A phenylalanine on an exposed strand of the acyl-coenzyme A thioesterase THEM4 marked the site for a 78-residue minibinder. Beside it lay the end of a helix and a loop with two consecutive glycines, while two acidic residues followed at the end of the strand. All structures and binding outcomes described here came from a prediction model, not from experiment.

Target sequence: MSLNDPHYPDDAGQSPHTALLGSEFVSFDEATQTATMRFTVKREMCTWRGGVQGGLVAGYLDDVMGYAYVAATGGVMAPLNLEIAMSLIRLIPEGATIIGTGRVVKAGQRVVFLEGELRGEDGTIHARATSTAIPTPKPTPTETGMER

Starting binder sequence: SNLADRLFDIEGVEEPEDAFELVEYFRERFDGIEDVIIEAEPDPDSDDGEKVYKITFLFYSEDDAEAFEEEFEAYLER

In silico complex, binder last:
Amino acid sequence: MSLNDPHYPDDAGQSPHTALLGSEFVSFDEATQTATMRFTVKREMCTWRGGVQGGLVAGYLDDVMGYAYVAATGGVMAPLNLEIAMSLIRLIPEGATIIGTGRVVKAGQRVVFLEGELRGEDGTIHARATSTAIPTPKPTPTETGMER
Amino acid sequence: SNLADRLFDIEGVEEPEDAFELVEYFRERFDGIEDVIIEAEPDPDSDDGEKVYKITFLFYSEDDAEAFEEEFEAYLER
Repeated sequence: MSLNDPHYPDDAGQSPHTALLGSEFVSFDEATQTATMRFTVKREMCTWRGGVQGGLVAGYLDDVMGYAYVAATGGVMAPLNLEIAMSLIRLIPEGATIIGTGRVVKAGQRVVFLEGELRGEDGTIHARATSTAIPTPKPTPTETGMER
Repeated sequence: SNLADRLFDIEGVEEPEDAFELVEYFRERFDGIEDVIIEAEPDPDSDDGEKVYKITFLFYSEDDAEAFEEEFEAYLER
């Protein structure tokens, strides 16, 4: 769902953060409540050491964990994080392709618990996280949505 | 093991959320679904890198799969 606010690009199907993260939806399995996404690591995410800056790794993990919840709720809800706890295990090199998996651990009416991890294509674990979030409705702009 | 499945290629889906919404609609209205898997794949016939969304519904029985298939296809034709 694209925003129709005049201050945002009118891109079909692309959010600004999606371009930065290089994110691509791969799959969702309802029985396991698990989403899989692929990320292509861009230079803009990296430090002079040639790998993703540690704090920016949370962007990948947040994206895939949140998408698991979006998928699990039929696209109508998104999580608003209260906490993301992350372990940085191995440097993610510039230009790598990383596979993120996010899972809904528990979706209560007032609180959502999520978990996620990032692996290289060879299975190398790079990072993992958990999140505690509040369920939040996604906008449903049937007409203009954000009319002011 | 699961013995019955049905795979649907869904055209005209621009965002994964459209597929999520479609699945939720049927989950709310049909009890025989054991599992659903949603996948995005490149469309081999597209020049623009467009995606094909594939939805696999797994059922507890072949009877459930047959009943669902009739309802799903009728829904898509509307």

The binder's second strand paired with the target's strand through backbone hydrogen bonds, and its first helix lay against target Phe25, the neighboring helix and the glycine loop. Each step made one swap in the best design so far.

The first step changed binder isoleucine 38 to threonine. This second-strand residue had rested against target Phe25 and paired its backbone with target Phe28. By the model, the variant was far less likely to bind, and the starting design was kept. No reliable pose emerged. Threonine retains a branched shape but is smaller and carries a hydroxyl, so it probably made a poor partner for the aromatic ring.

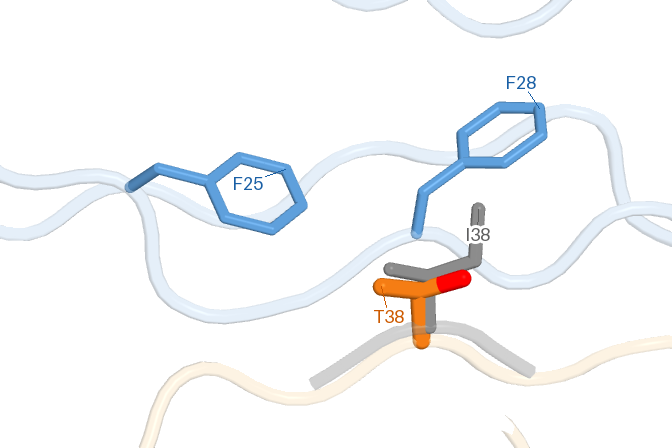
Binder isoleucine 38 (old, gray) to threonine (new, orange), laid onto the earlier pose, with target Phe25 and Phe28 in blue. Here and below, any dashes link polar atoms that lie close in one sampled model; the discussion ignores those that don't recur across predictions.

Next came binder glutamate 39 to isoleucine, at a strand position that only grazed target Val26 and Ser27. The predicted chance of binding fell sharply, and the swap was dropped. The model could not place this variant with confidence. Such faint contacts did not explain the loss, although the position may have needed a polar side chain.

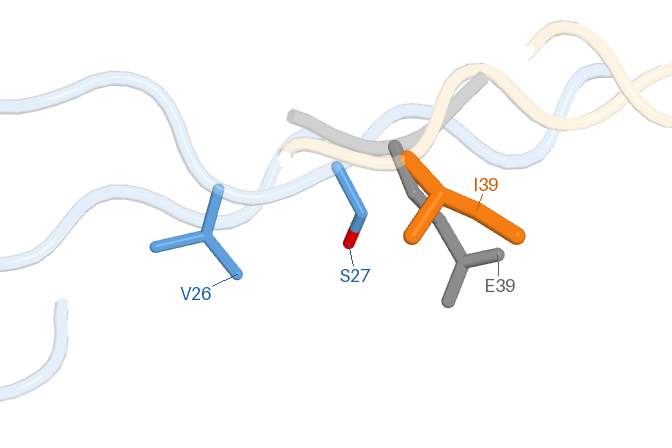
Binder glutamate 39 to isoleucine, laid onto the earlier pose, beside target Val26 and Ser27.

The third step took binder aspartate 35 to serine, also in the second strand. The aspartate had touched target Ala31 and hydrogen-bonded to its backbone, while lying close to target Asp29 and Glu30. The model found this variant more likely to bind, making it the best design so far. The pose shifted, and Ser35 only brushed target Glu30 and Ala31. Removing a negative charge beside two others apparently outweighed the lost hydrogen bond.

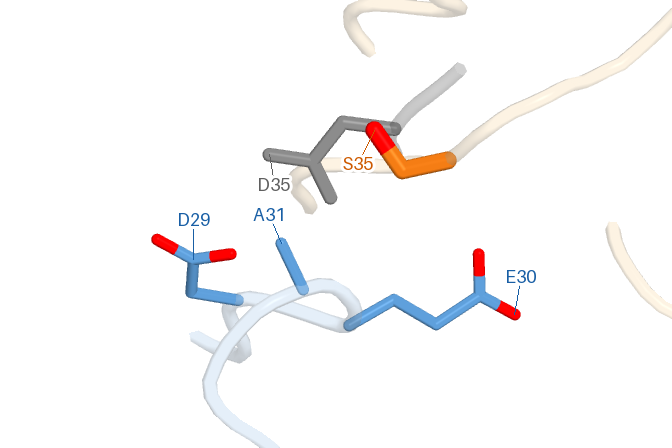
Binder aspartate 35 to serine, with target Asp29, Glu30 and Ala31.

In the binder's first helix, arginine 27 to glutamine replaced a residue that formed a salt bridge with target Glu30. Binding was predicted to be about as likely as before, so the arginine stayed. Gln27 hydrogen-bonded to the same glutamate in a shifted pose. Binder Glu15 gained contact with target Gly13, while binder Val36 lost its packing against target Glu30. A long, neutral hydrogen-bond donor seemed an adequate substitute for the charge.

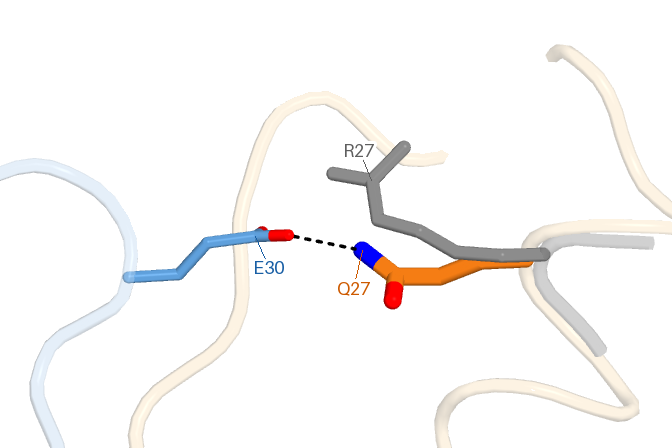
Binder arginine 27 to glutamine, with target Glu30.

The fifth step changed binder glutamate 17 to glutamine in the same helix. The glutamate had leaned on target Tyr67, hydrogen-bonded to it and formed a salt bridge with target Lys138. The model saw little difference, and the swap was not kept. Gln17 instead touched target Gly75 and bonded to its backbone, which may have offset the lost interactions.

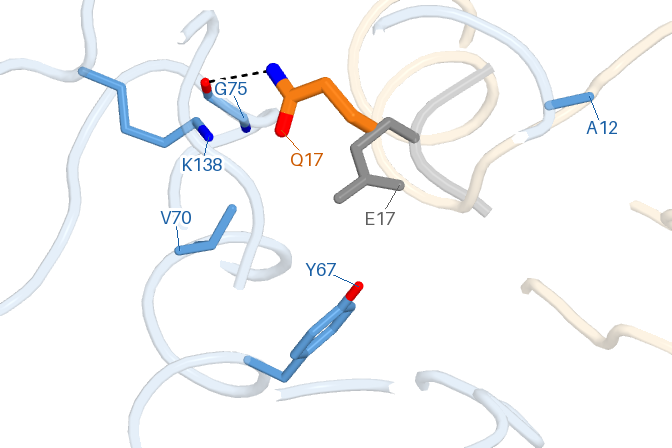
Binder glutamate 17 to glutamine, with target Ala12, Tyr67, Val70, Gly75 and Lys138.

Binder glutamate 24 to arginine altered a first-helix residue that lay against target Gly74. The resulting design was more likely to bind, by the model, and was carried forward with Ser35. Arg24 hydrogen-bonded to the backbone of target Gly74 and packed against both that residue and Val76. The likely advantage was that arginine can donate a hydrogen bond to a backbone carbonyl, which glutamate cannot, while its long stem offers more surface for packing.

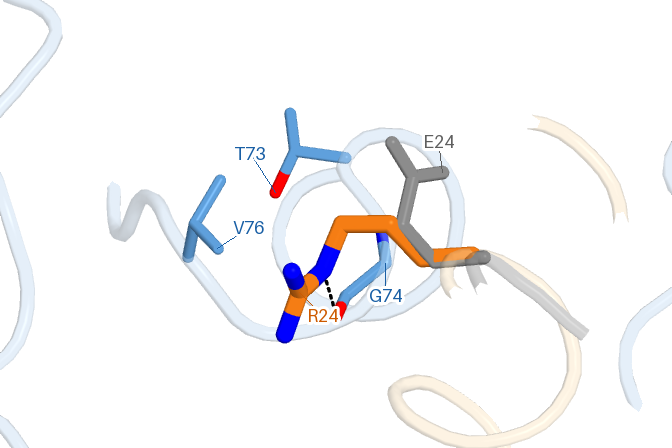
Binder glutamate 24 to arginine, with target Thr73, Gly74 and Val76.

The seventh step, phenylalanine 72 to tyrosine, fell in the binder's second helix, at a position with no lasting target contact. The modelled likelihood of binding rose, and Tyr72 joined the best design so far. The tyrosine made no steady contact either. Elsewhere, binder Ala40 moved its packing from target Phe25 to Val26, and salt bridges disappeared between binder Glu17 and target Lys138 and between binder Lys51 and target Glu24. These changes did not account for the gain, which may have arisen within the binder's own fold.

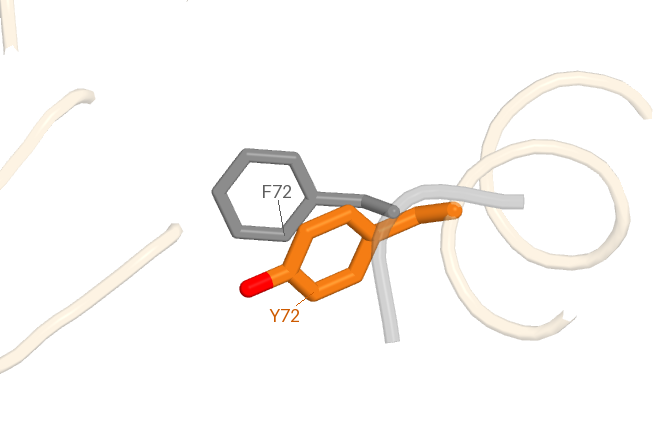
Binder phenylalanine 72 to tyrosine, with no target residue near enough to draw.

In the binder's third strand, lysine 51 to histidine changed a residue that now had no regular partner on the target. This left the design neither more nor less likely to bind in the model, and the lysine remained. His51 made only glancing contact with target Glu24, presumably too little to matter.

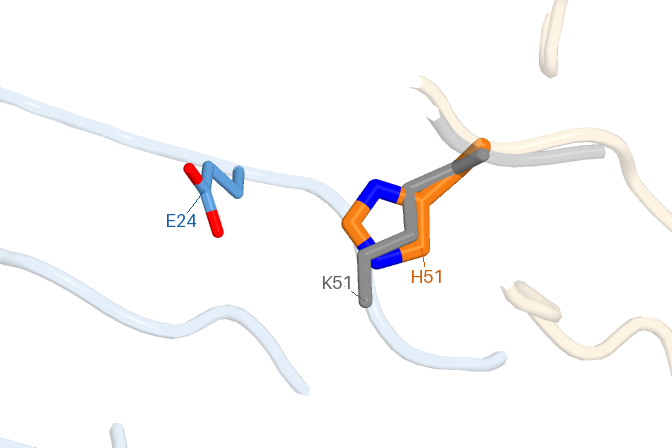
Binder lysine 51 to histidine, with target Glu24.

The ninth step returned to the salt bridge with target Glu30, changing binder arginine 27 to asparagine. The model judged the variant less likely to bind, and it was set aside. Asn27 hydrogen-bonded to the glutamate, but binder Arg24 lost its bond to the backbone of target Gly74. Since glutamine had been tolerated, albeit in an earlier design, reach seemed more important than charge: the shorter amide may have met its partner at the expense of the neighboring contact.

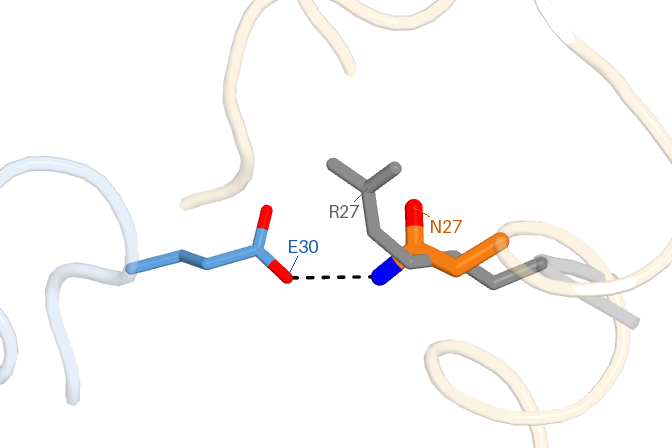
Binder arginine 27 to asparagine, with target Glu30.

Binder arginine 24 to glutamate restored the starting residue where the arginine had bonded to target Gly74 and reached Val76. Binding became less likely in the prediction, so Arg24 was retained. The glutamate scarcely touched target Gly74, supporting the idea that this loop suited a long hydrogen-bond donor.

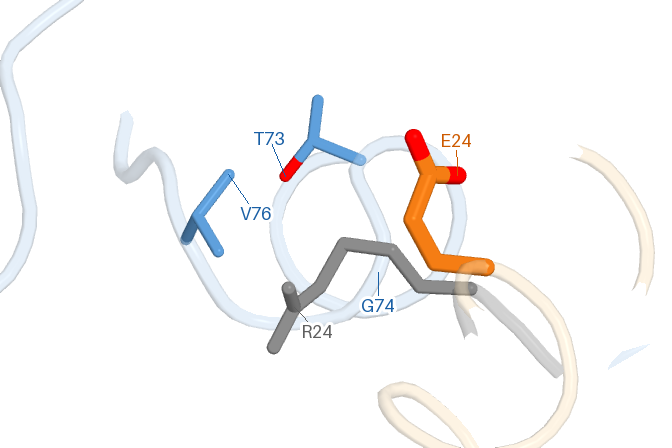
Binder arginine 24 to glutamate, with target Thr73, Gly74 and Val76.

The eleventh step changed binder phenylalanine 20 to aspartate. From the first helix, the ring had nestled among target Phe25, Tyr67, Val70, Ala71, Gly74 and Gly75. By the model, this design was far less likely to bind, and it was discarded. It yielded no trustworthy pose. A short, charged side chain would probably leave this largely nonpolar hollow unfilled and be costly to remove from water.

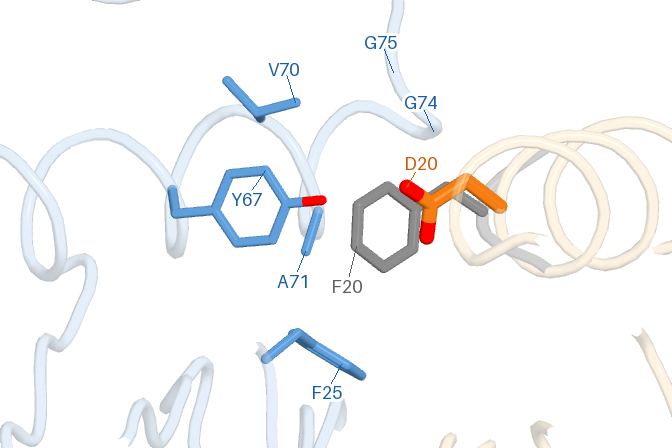
Binder phenylalanine 20 to aspartate, laid onto the earlier pose, with target Phe25, Tyr67, Val70, Ala71, Gly74 and Gly75.

Binder valine 36 to tyrosine enlarged a second-strand residue that touched target Glu30 and held it through backbone hydrogen bonds. The predicted outcome hardly moved, and the valine stayed. Tyr36 preserved those contacts and also reached target Phe28. The position probably contributed mainly through its backbone, with little to gain from added bulk.

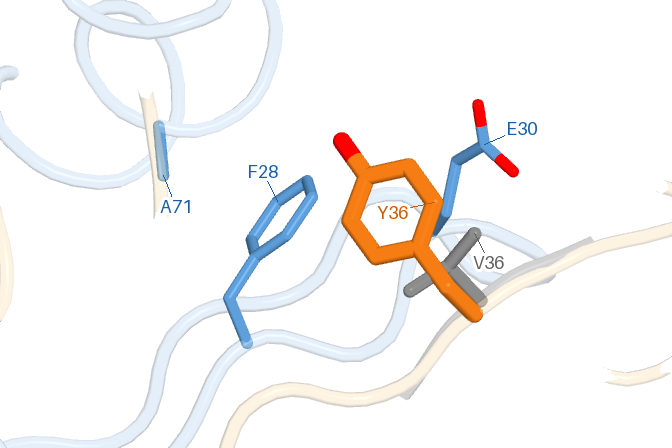
Binder valine 36 to tyrosine, with target Phe28, Glu30 and Ala71.

The thirteenth step took binder phenylalanine 20 to isoleucine, in the hollow between target Phe25, the helix and the glycines. The model rated the variant about as likely to bind, and Phe20 was kept. Ile20 still met target Tyr67, Ala71 and Gly74 but no longer Phe25, Val70 or Gly75, while binder Ala40 regained contact with target Phe25. Set beside the aspartate result, this suggested that nonpolar bulk mattered more than an aromatic ring.

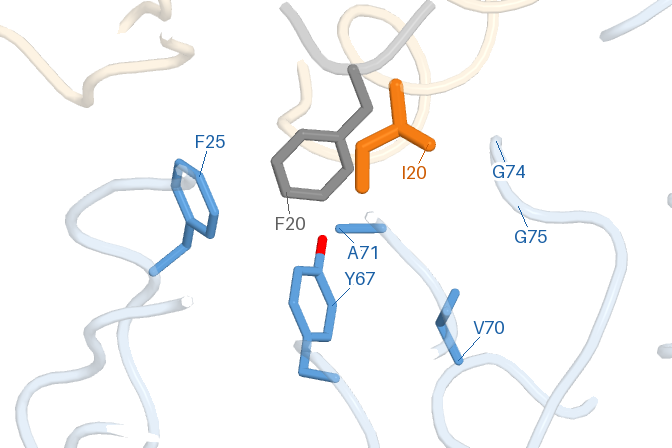
Binder phenylalanine 20 to isoleucine, with target Phe25, Tyr67, Val70, Ala71, Gly74 and Gly75.

Binder tyrosine 53 to phenylalanine removed the hydroxyl from a third-strand ring that rested on target Phe25. The computed chance of binding was essentially unchanged, and the swap was not adopted. Phe53 made the same contact, so the ring alone appeared sufficient.

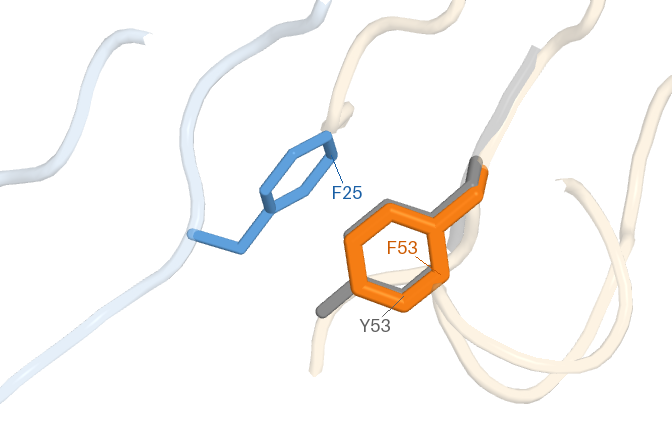
Binder tyrosine 53 to phenylalanine, with target Phe25.

The fifteenth step changed binder isoleucine 37 to lysine, where the second strand lay against target Asp29. According to the model, binding was about equally likely, and the isoleucine remained. Lys37 touched the aspartate without forming a salt bridge, which may be why the opposite charge brought no benefit.

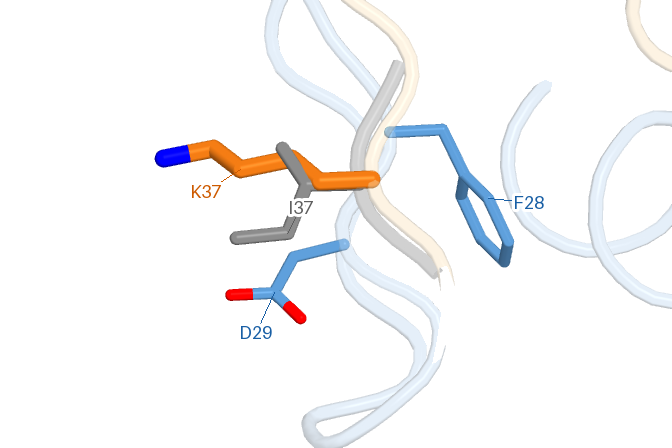
Binder isoleucine 37 to lysine, with target Phe28 and Asp29.

Binder glutamate 39 to glutamine revisited the position that skimmed target Val26 and Ser27. The design was about as likely to bind, by the model, and the glutamate was kept. Gln39 made the same faint contacts. The charge thus seemed dispensable, and the earlier loss with isoleucine more plausibly reflected its nonpolar character or branched shape.

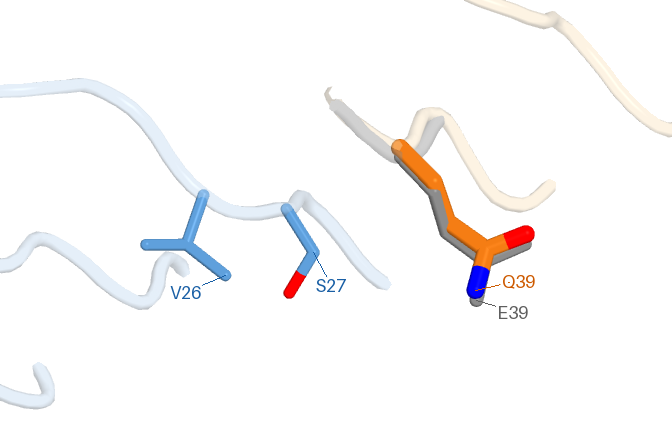
Binder glutamate 39 to glutamine, with target Val26 and Ser27.

The best design overall combined aspartate 35 to serine, glutamate 24 to arginine and phenylalanine 72 to tyrosine. The model found it far more likely to bind than the starting design and was confident of its interface.

Final binder sequence: SNLADRLFDIEGVEEPEDAFELVRYFRERFDGIESVIIEAEPDPDSDDGEKVYKITFLFYSEDDAEAFEEEYEAYLER

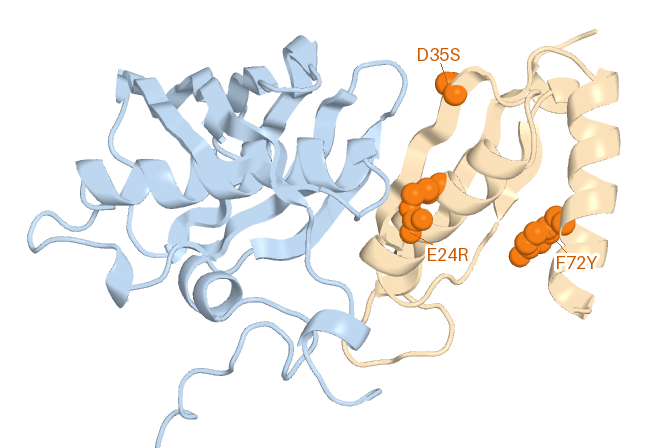
The final complex, with the target in pale blue, the binder in pale orange and the side chains that differ from the start as orange spheres.

Against this target, the predictions favored a binder strand whose residues 36, 38 and 40 paired with the backbone of target Glu30, Phe28 and Val26. They also favored nonpolar cover around target Phe25, supplied by binder Pro16, Ile38, an aromatic ring at 53 and a bulky hydrophobic residue at 20, where phenylalanine or isoleucine filled in against the target's helix. Around this core, the preferred binder residues were arginine at 24 for the glycine loop, a long donor such as arginine or glutamine at 27 for target Glu30, and a small neutral residue at 35. Glutamate and glutamine served equally at 17 and 39, and tyrosine at 72 helped without a steady target contact. The choices to avoid in the binder, by the model, were an acid at 24 or 35, a short amide at 27, isoleucine at 39, and small polar or charged side chains at 20 and 38.